The target was a Nudix hydrolase family protein from Cyanophyceae.

Target sequence: MSGFWRVLGFFLKGFWRHPFVAVSVIALTAGDRLILVQRRDTGQWSLPGGMMDWGETILETGARELAEETGLRLQSFEGLVGVYSDPKRDPRVHAVCIAIAARVVGEPQVLDAKEVRAVEAFPLSDLPLADLAHDHARQLQDYLSGHLGLT

Starting minibinder sequence: GKLLPVLTLKVGDEPLVVIEYDLEEEEFIVETEEGEFTAKYFYEVVEEVIDQLEDPEILEKFNEEAYEALKRFFSN

Folding the sequences together gives this model.
């Protein structure tokens, strides 16, 4: 590394070593169906969500990611599901995921076709738990059991 | 194996940095002007590329594109 870029590089590397914050949304329709998105890269199902942008609250992140991926609107916050911080939950990056439950409205659509293969509403009795990405099966199990998740 | 595109940093039409993720090996494969390397974690990729880039404008562009790539491949 040459001359005066060492200072810039030092601070950028510090940024990349910090854990990131993400939000998962356990998104329930009026008919108590759960919204899941299917990842294009792996074919696994996942909860809507993504990384928090600078300046956002958790609810703002959840609402934005839900809308960007599915076109659905967050109608009301229903509760905190848990905080999932195990460094191994994603093999590529360390992030702390905050999972929330919310009521959602609108017609689900694939709006991020580059990253999402499908969006579906599942009955709670027929969730694809064996095919969920990351630790989302644990997040859903905590939700369904009524236990606050903490990892 | 199955390689997912993660990021291609271009100057003009020339790819300066190409990052892919190998799903089978669970590692990033990175090509730069100095050659190819692999890394398990994205921060390792970013740190090595930062060490290789000596132009502050290119470094800033890489950092911005790396952050956008992170947001796309890491959803929650």
């Amino acid at each position: 590394m040459s001359g005066f870029w060492r200072v810039l590089g030092f601070f950028l590397k510090g940024f990349w070593r910090h854990p990131f914050v993400a939000v998962s949304v356990i998104a329930l329709t009026a008919g108590d169906r759960l919204i899941l998105v299917q990842r294009r890269d792996t074919g696994q199902w996942s909860l809507p969500g993504g990384m928090m942008d600078w300046g956002e609250t958790i609810l703002e992140t959840g609402a934005r990611e839900l809308a960007e991926e599915t076109g659905l609107r967050l109608q009301s916050f229903e509760g905190l599901v848990g905080v999932y911080s195990d460094p191994k939950r994603d093999p590529r990056v360390h992030a702390v995921c905050i999972a929330i439950a919310a009521r959602v409205v609108g017609e689900p659509q694939v709006l991020d076709a580059k990253e999402v293969r499908a969006v579906e509403a599942f009955p709670l009795s027929d969730l694809p738990l064996a095919d969920l990405a990351h630790d989302h099966a644990r997040q859903l199990q905590d939700y369904l059991s009524g236990h606050l998740g903490l990892t | 194996g199955k390689l997912l595109p993660v990021l291609t940093l271009k100057v003009g039409d020339e790819p300066l940095v190409v990052i892919e993720y190998d799903l089978e090996e669970e590692e990033f494969i990175v090509e730069t002007e100095e050659g190819e390397f692999t890394a398990k974690y994205f921060y390792e990729v970013v740190e090595e590329v930062i060490d290789q880039l000596e132009d502050p404008e290119i470094l800033e562009k890489f950092n911005e594109e790396a952050y956008e790539a992170l947001k796309r491949f890491f959803s929650n």

All structures and binding changes described here were predicted by computation, not measured.

## Design 1

The starting binder received F28I, D51E, L59A and L70Q. F28 had contacted target R92, D51 had formed a salt bridge with target K13, L59 had touched target L8 and L12, and L70 had lain against target W16, F20, M51 and V93.

Together, the mutations appeared highly detrimental to predicted binding. No reliable binding arrangement emerged. Placing polar glutamine against a hydrophobic patch and shortening L59 were plausible causes, although neither was tested alone.

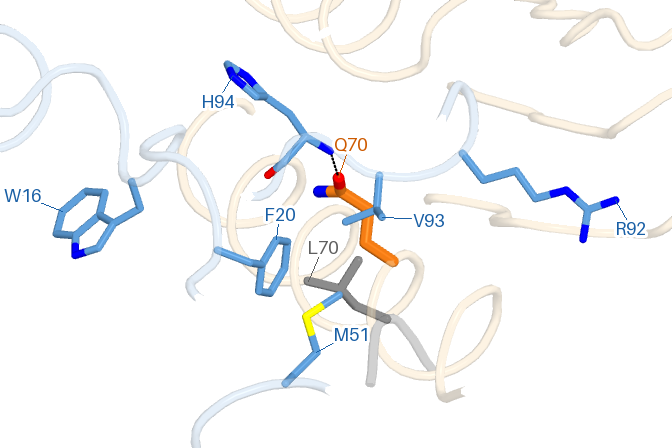
L70Q near target W16, F20, M51 and V93, with the old side chain gray, the new one orange and target residues blue. Only one of the repeated predictions is pictured each time, with dashes for its possible hydrogen bonds; the description keeps to bonds found in a majority of the models.

## Design 2

Y21F, F42L and L59I were made in the starting binder. Y21 had touched target R92, F42 had contacted target W16 and made a backbone hydrogen bond with R92, and L59 had met target L8 and L12.

Predicted binding was worse than that of the starting binder. F21 additionally reached target P91 and L42 kept the old contacts, but I59 only grazed target L12, and binder Y41 left target P91 and R92. Looser packing may have been responsible.

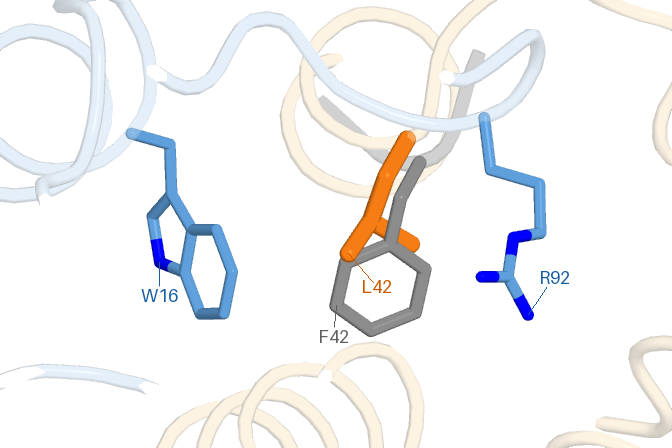
F42L beside target W16 and R92.

## Design 3

Y21W, Y41R, I50M and F73M were introduced into the starting binder. Y21, Y41 and F73 had surrounded target R92, with Y41 also touching target P91, while I50 had rested on target G9, L12 and K13.

With these mutations, binding was predicted to improve, and this design became the current lead. R41 hydrogen-bonded to the backbone of target P87, D90, P91 and V93, and W21 covered P91 and R92. M73 preserved the contacts with R92, whereas M50 retained only target L12. Arginine can donate hydrogen bonds to several backbone carbonyls at once, which may have secured this target loop, but its contribution was not isolated.

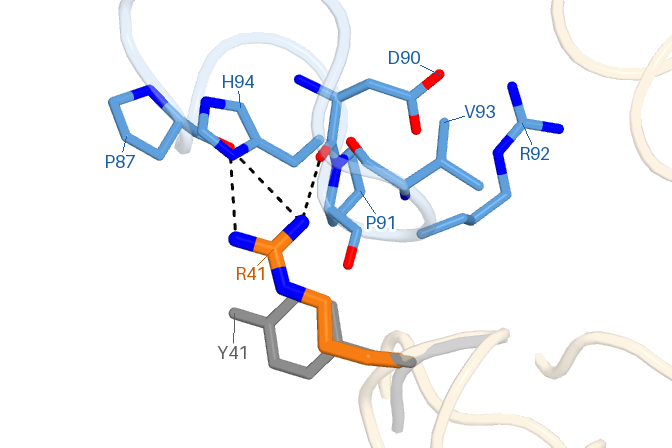
Y41R at the target loop containing P87, D90, P91, R92 and V93.

## Design 4

The current lead received W21S, R41D, E47Q and M50I. W21 and R41 had held the target loop around P91, E47 had formed a salt bridge with target R17, and M50 had touched target L12.

The combination appeared strongly detrimental to modelled binding. S21 made no persistent contact, binder D41 only brushed the loop, and Q47 exchanged the salt bridge for a hydrogen bond to the target W16 backbone. I50 regained its original contacts, but these probably could not offset the released loop.

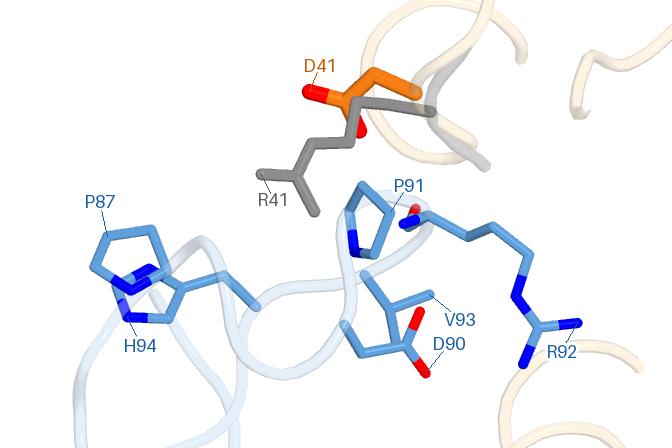
R41D near target P87, D90, P91 and R92.

## Design 5

A66I was tested alone. A66, in the binder's second helix, had sat against target W16.

Predicted binding was far worse than that of the current lead. I66 still touched W16, but binder R41 lost its hydrogen bonds to target P87 and V93. The bulkier, branched side chain probably shifted the binder, suggesting that there was little spare room beside the tryptophan.

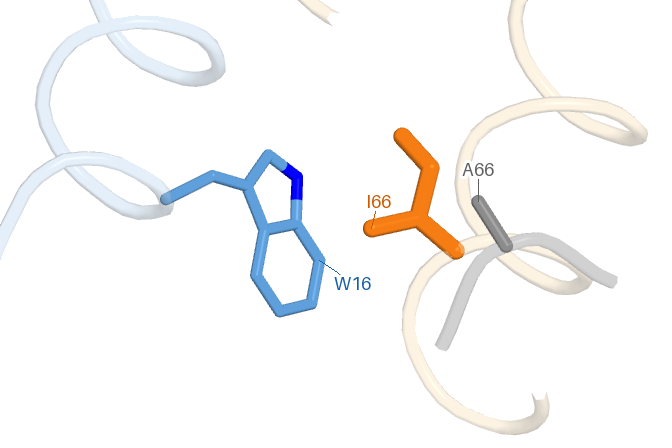
A66I against target W16.

## Design 6

L4H, Y43H, E47K and S75D were combined. L4 had touched target D41, Y43 had contacted target W16 and R17, and E47 had paired with R17. S75 had lain at the margin of target R39, G49, G50, E65 and E69.

These changes were expected to weaken binding. H4 kept its contact, but H43 and K47 no longer engaged target R17. D75 made a backbone hydrogen bond to target R39 while bringing negative charge close to target E65, E69 and D112. Repulsion and the lost salt bridge were both likely contributors.

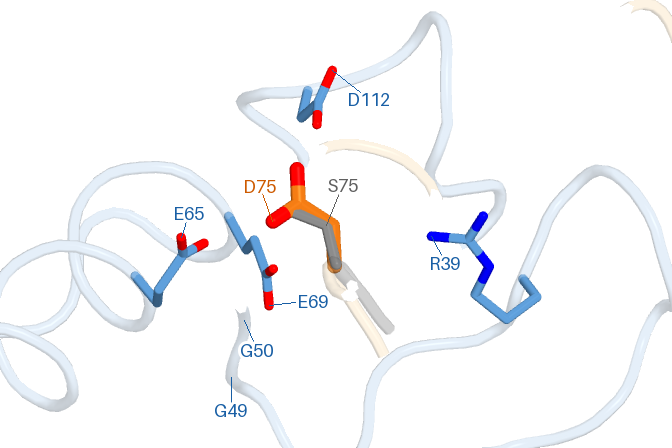
S75D near target R39, E65, E69 and D112.

## Design 7

W21L, R41E and E47K were made together. W21 had covered target P91 and R92, R41 had bonded to the backbone of that loop, and E47 had paired with target R17.

The set appeared severely detrimental to predicted binding, and the binder could not be placed with confidence. Glutamate cannot replace arginine as a hydrogen-bond donor, and K47 would face positively charged target K13 and R17, so either charge reversal could have contributed.

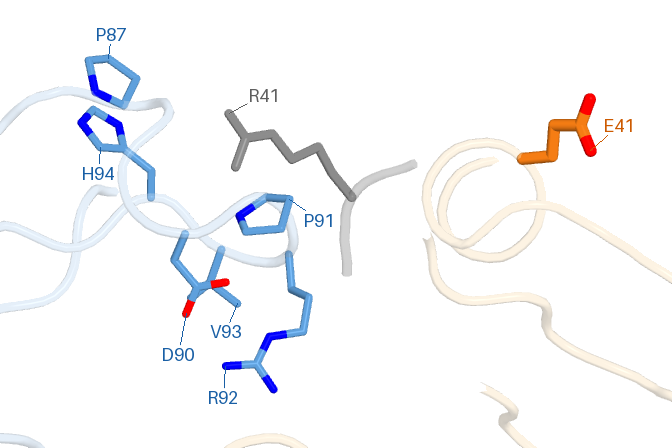
R41E overlaid on the current lead's pose, near target P87, D90, P91 and V93.

## Design 8

F74M was the only mutation. F74, at the end of the binder's second helix, had occupied a patch formed by target F20, A22, G50, M51, V93 and A95.

Computed binding was better than that of the current lead, which this design replaced. M74 kept target F20, A22, M51 and V93, and binder M73 also reached V93, although R41 lost its hydrogen bond there. Flexible methionine may have fitted the patch more comfortably than a rigid ring, despite touching less of it.

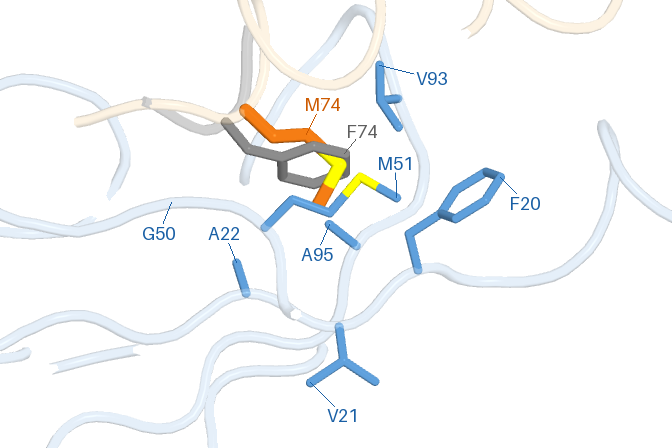
F74M among target F20, A22, M51 and V93.

## Design 9

The current lead, now carrying M74, received L23K, E26W, R41K and L70Y. L23 had touched target T42, E26 had touched target P91, R41 had bonded to target P87 and D90, and L70 had met target W16, F20, M51 and V93.

Binding was predicted to weaken greatly. K41 hydrogen-bonded only to the target P91 backbone, and K23 merely skimmed target D41. W26 and Y70 kept the old contacts, with Y70 adding a hydrogen bond to the target H94 backbone. Lysine may have been unable to span the loop as arginine did, and tyrosine may have crowded the hydrophobic patch.

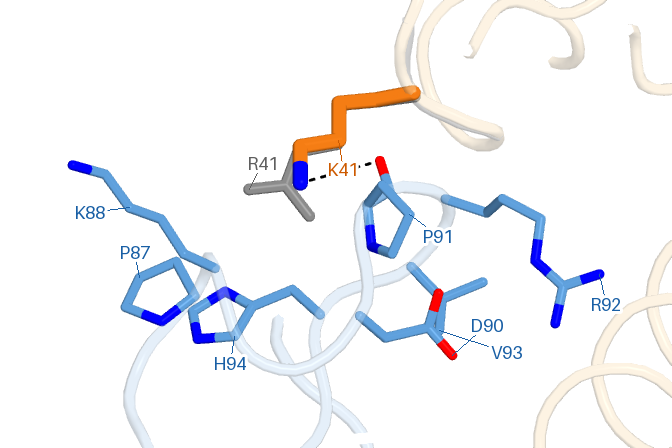
R41K near target P87, D90 and P91.

## Design 10

N63L was tested alone. N63, in the binder's second helix, had hydrogen-bonded to target W16.

The mutation appeared inconsequential for predicted binding and was not kept. L63 lay against W16, so hydrophobic contact seemed to compensate for the lost hydrogen bond.

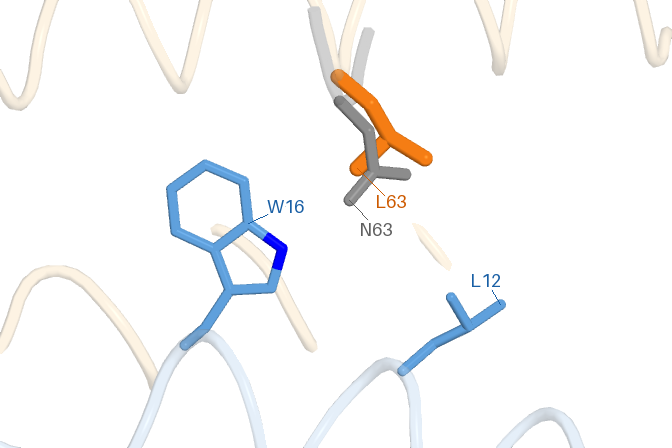
N63L near target L12 and W16.

## Design 11

L4N and F42Y were combined with N63L. L4 had touched target D41, F42 had contacted target W16 and the R92 backbone, and N63 had hydrogen-bonded to W16.

Predicted binding surpassed that of the current lead, and all three mutations were carried forward. N4 made only marginal contact, Y42 preserved the phenylalanine's interactions, L63 rested on target W16, and binder N76 gained a backbone hydrogen bond to target S46. Because N63L alone had been neutral, the gain presumably involved L4N or F42Y, but the contacts did not clearly explain it.

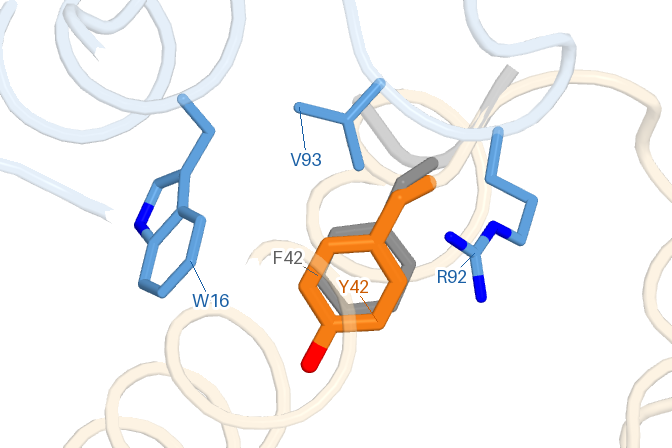
F42Y beside target W16, R92 and V93.

## Design 12

W21F, S75V and N76D were introduced. W21 had covered target P91 and R92, and S75 had made only glancing contacts. The C-terminal N76 had touched target V37 and E69 and hydrogen-bonded through its backbone to target R39, S46 and G49.

These mutations were expected to weaken binding. F21 lost target P91, V75 touched target E69, and D76 gained a salt bridge with target R39 and a hydrogen bond to target H134. The smaller ring, or added negative charge near an acidic region, may have outweighed these gains.

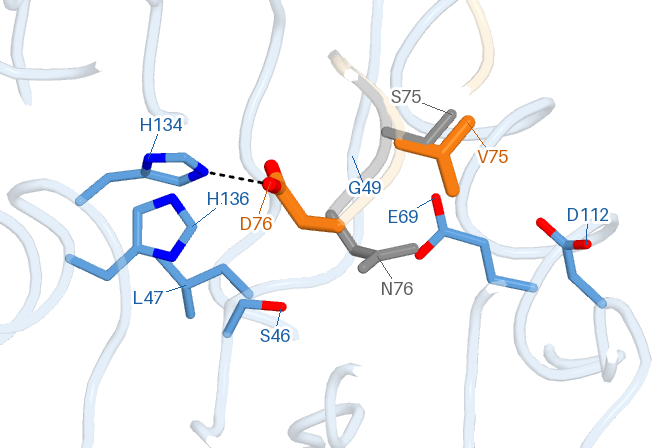
N76D and S75V near target S46, G49, E69 and H134.

## Design 13

Y42K was tested alone. Y42, in the binder's first helix, had lain against target W16 and shared a backbone hydrogen bond with target R92.

The change appeared highly detrimental to predicted binding, and no dependable complex was obtained. Lysine could in principle keep the backbone bond, so the likelier causes were loss of the ring and placement of a positive charge between target W16 and R92.

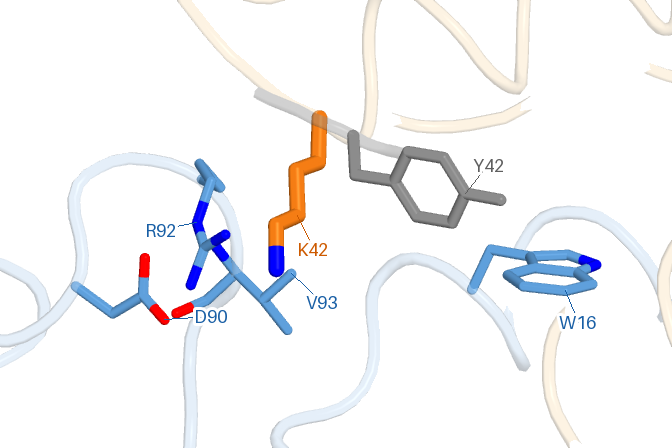
Y42K overlaid on the current lead's pose, near target W16, D90, R92 and V93.

## Design 14

W21D, V46L, L63V and S75L were combined. W21 had covered target P91 and R92, V46 and L63 had touched target W16, and S75 had lain loosely near target E69.

Modelled binding fell far below that of the current lead. D21 formed a salt bridge with target R92, L46 kept W16, and L75 reached target E69 and E115. However, V63 and binder Y42 largely withdrew from target W16, and R41 lost its bonds to target P87 and D90. Disturbance of both the tryptophan and loop contacts probably outweighed the additions.

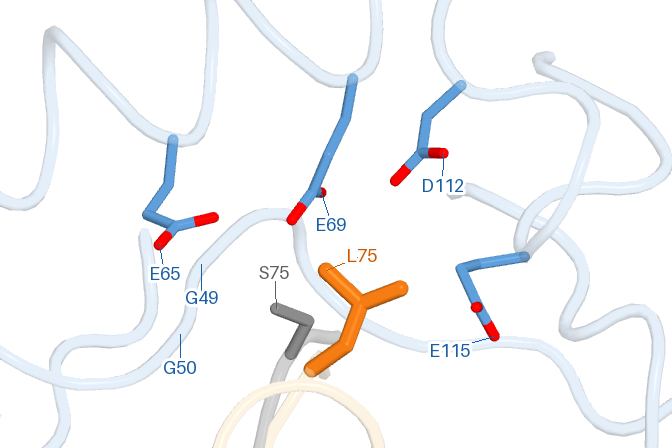
S75L near target E65, E69, D112 and E115.

## Design 15

E27Q altered the binder's third strand, where E27 had made no lasting target contact.

Binding was predicted to stay about the same, and the current lead was retained. Q27 also stayed clear of the target, so the charge probably mattered little.

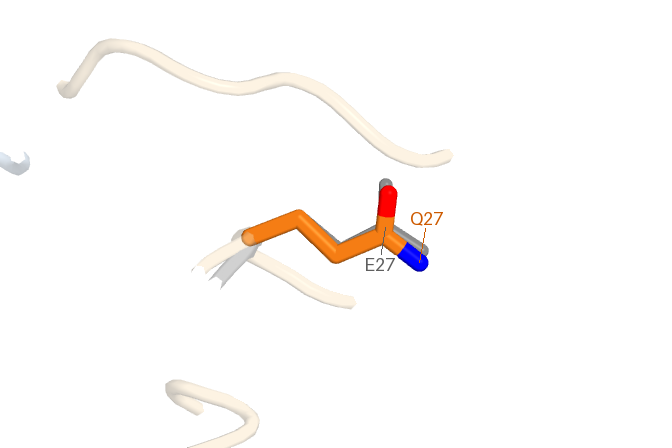
E27Q, with no target residue near enough to draw.

## Design 16

D13G removed a side chain from a binder loop that had not steadily engaged the target at this position.

It appeared inconsequential for predicted binding and was not adopted. G13 likewise lay outside the interface, where extra flexibility seemed tolerated.

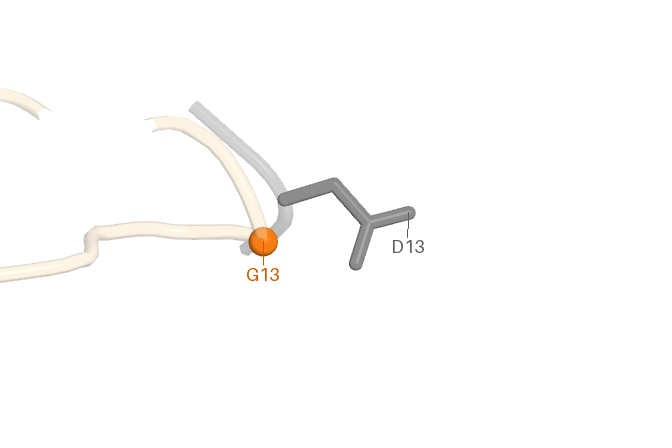
D13G, with no target residue in the vicinity.

## Design 17

V11D changed the binder's first strand, where V11 had no persistent target partner.

Computed binding was on par with that of the current lead, which remained in place. D11 made no contact either. Aspartate is generally a poor strand former, but any cost to folding was not apparent in this comparison.

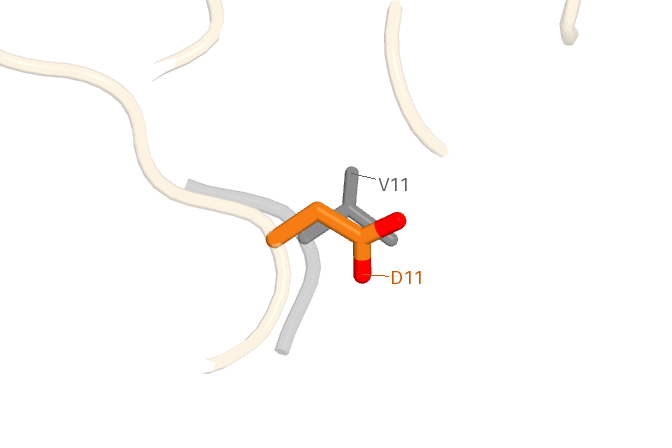
V11D, with no target residue close by.

## Design 18

Y43L, E47L and N76T were made together. Y43 had contacted target W16 and R17, E47 had touched target K13 and paired with R17, and N76 had bonded to target R39, S46 and G49.

Binding was predicted to weaken. L43 kept its contacts, and T76 exchanged the bond to target R39 for one to target E69. Binder L47 still touched K13 but could not form the salt bridge, and binder Y67 left target W16. These two losses plausibly explained the decline.

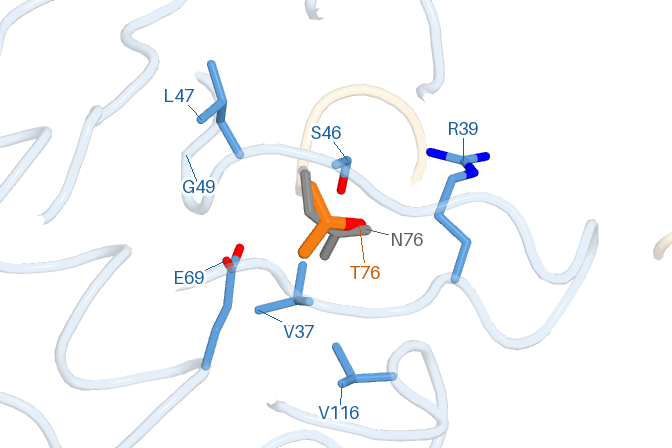
N76T near target V37, R39, S46, G49 and E69.

## Final design and target preferences

The best overall was design 11, carrying L4N, Y21W, Y41R, F42Y, I50M, N63L, F73M and F74M. It was predicted to bind far better than the starting binder, with a confidently modelled interface.

Final sequence: GKLNPVLTLKVGDEPLVVIEWDLEEEEFIVETEEGEFTAKRYYEVVEEVMDQLEDPEILEKFLEEAYEALKRMMSN

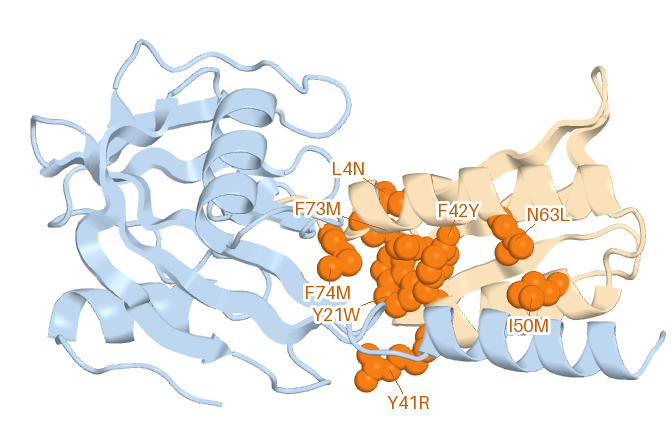
The final complex, with the target pale blue, the binder pale orange and side chains that differ from the start as orange spheres.

The predictions favored close enclosure of target W16 by binder positions 42, 43, 46, 63, 66, 67 and 70, particularly an aromatic ring at 42 and a small residue at 66. On the adjoining patch of target F20, A22, M51 and V93, they favored flexible methionine at 74, with leucine retained at 70. The target loop from P87 to V93 was best served by arginine at 41 to bind its backbone and tryptophan at 21 to cover P91 and R92. Binder E47 and D51 complemented target R17 and K13, while the backbone of N76 secured the C-terminus. The preferences at 21, 41, 47 and 70 rested on combined mutations and were less certain.

The predictions argued most directly against lysine at 42 and isoleucine at 66 and, more tentatively, against replacing R41, removing the negative charge at 47, or adding acidic residues at the C-terminus near target E65, E69 and D112. The changes tried at binder positions 11, 13 and 27 had little predicted effect.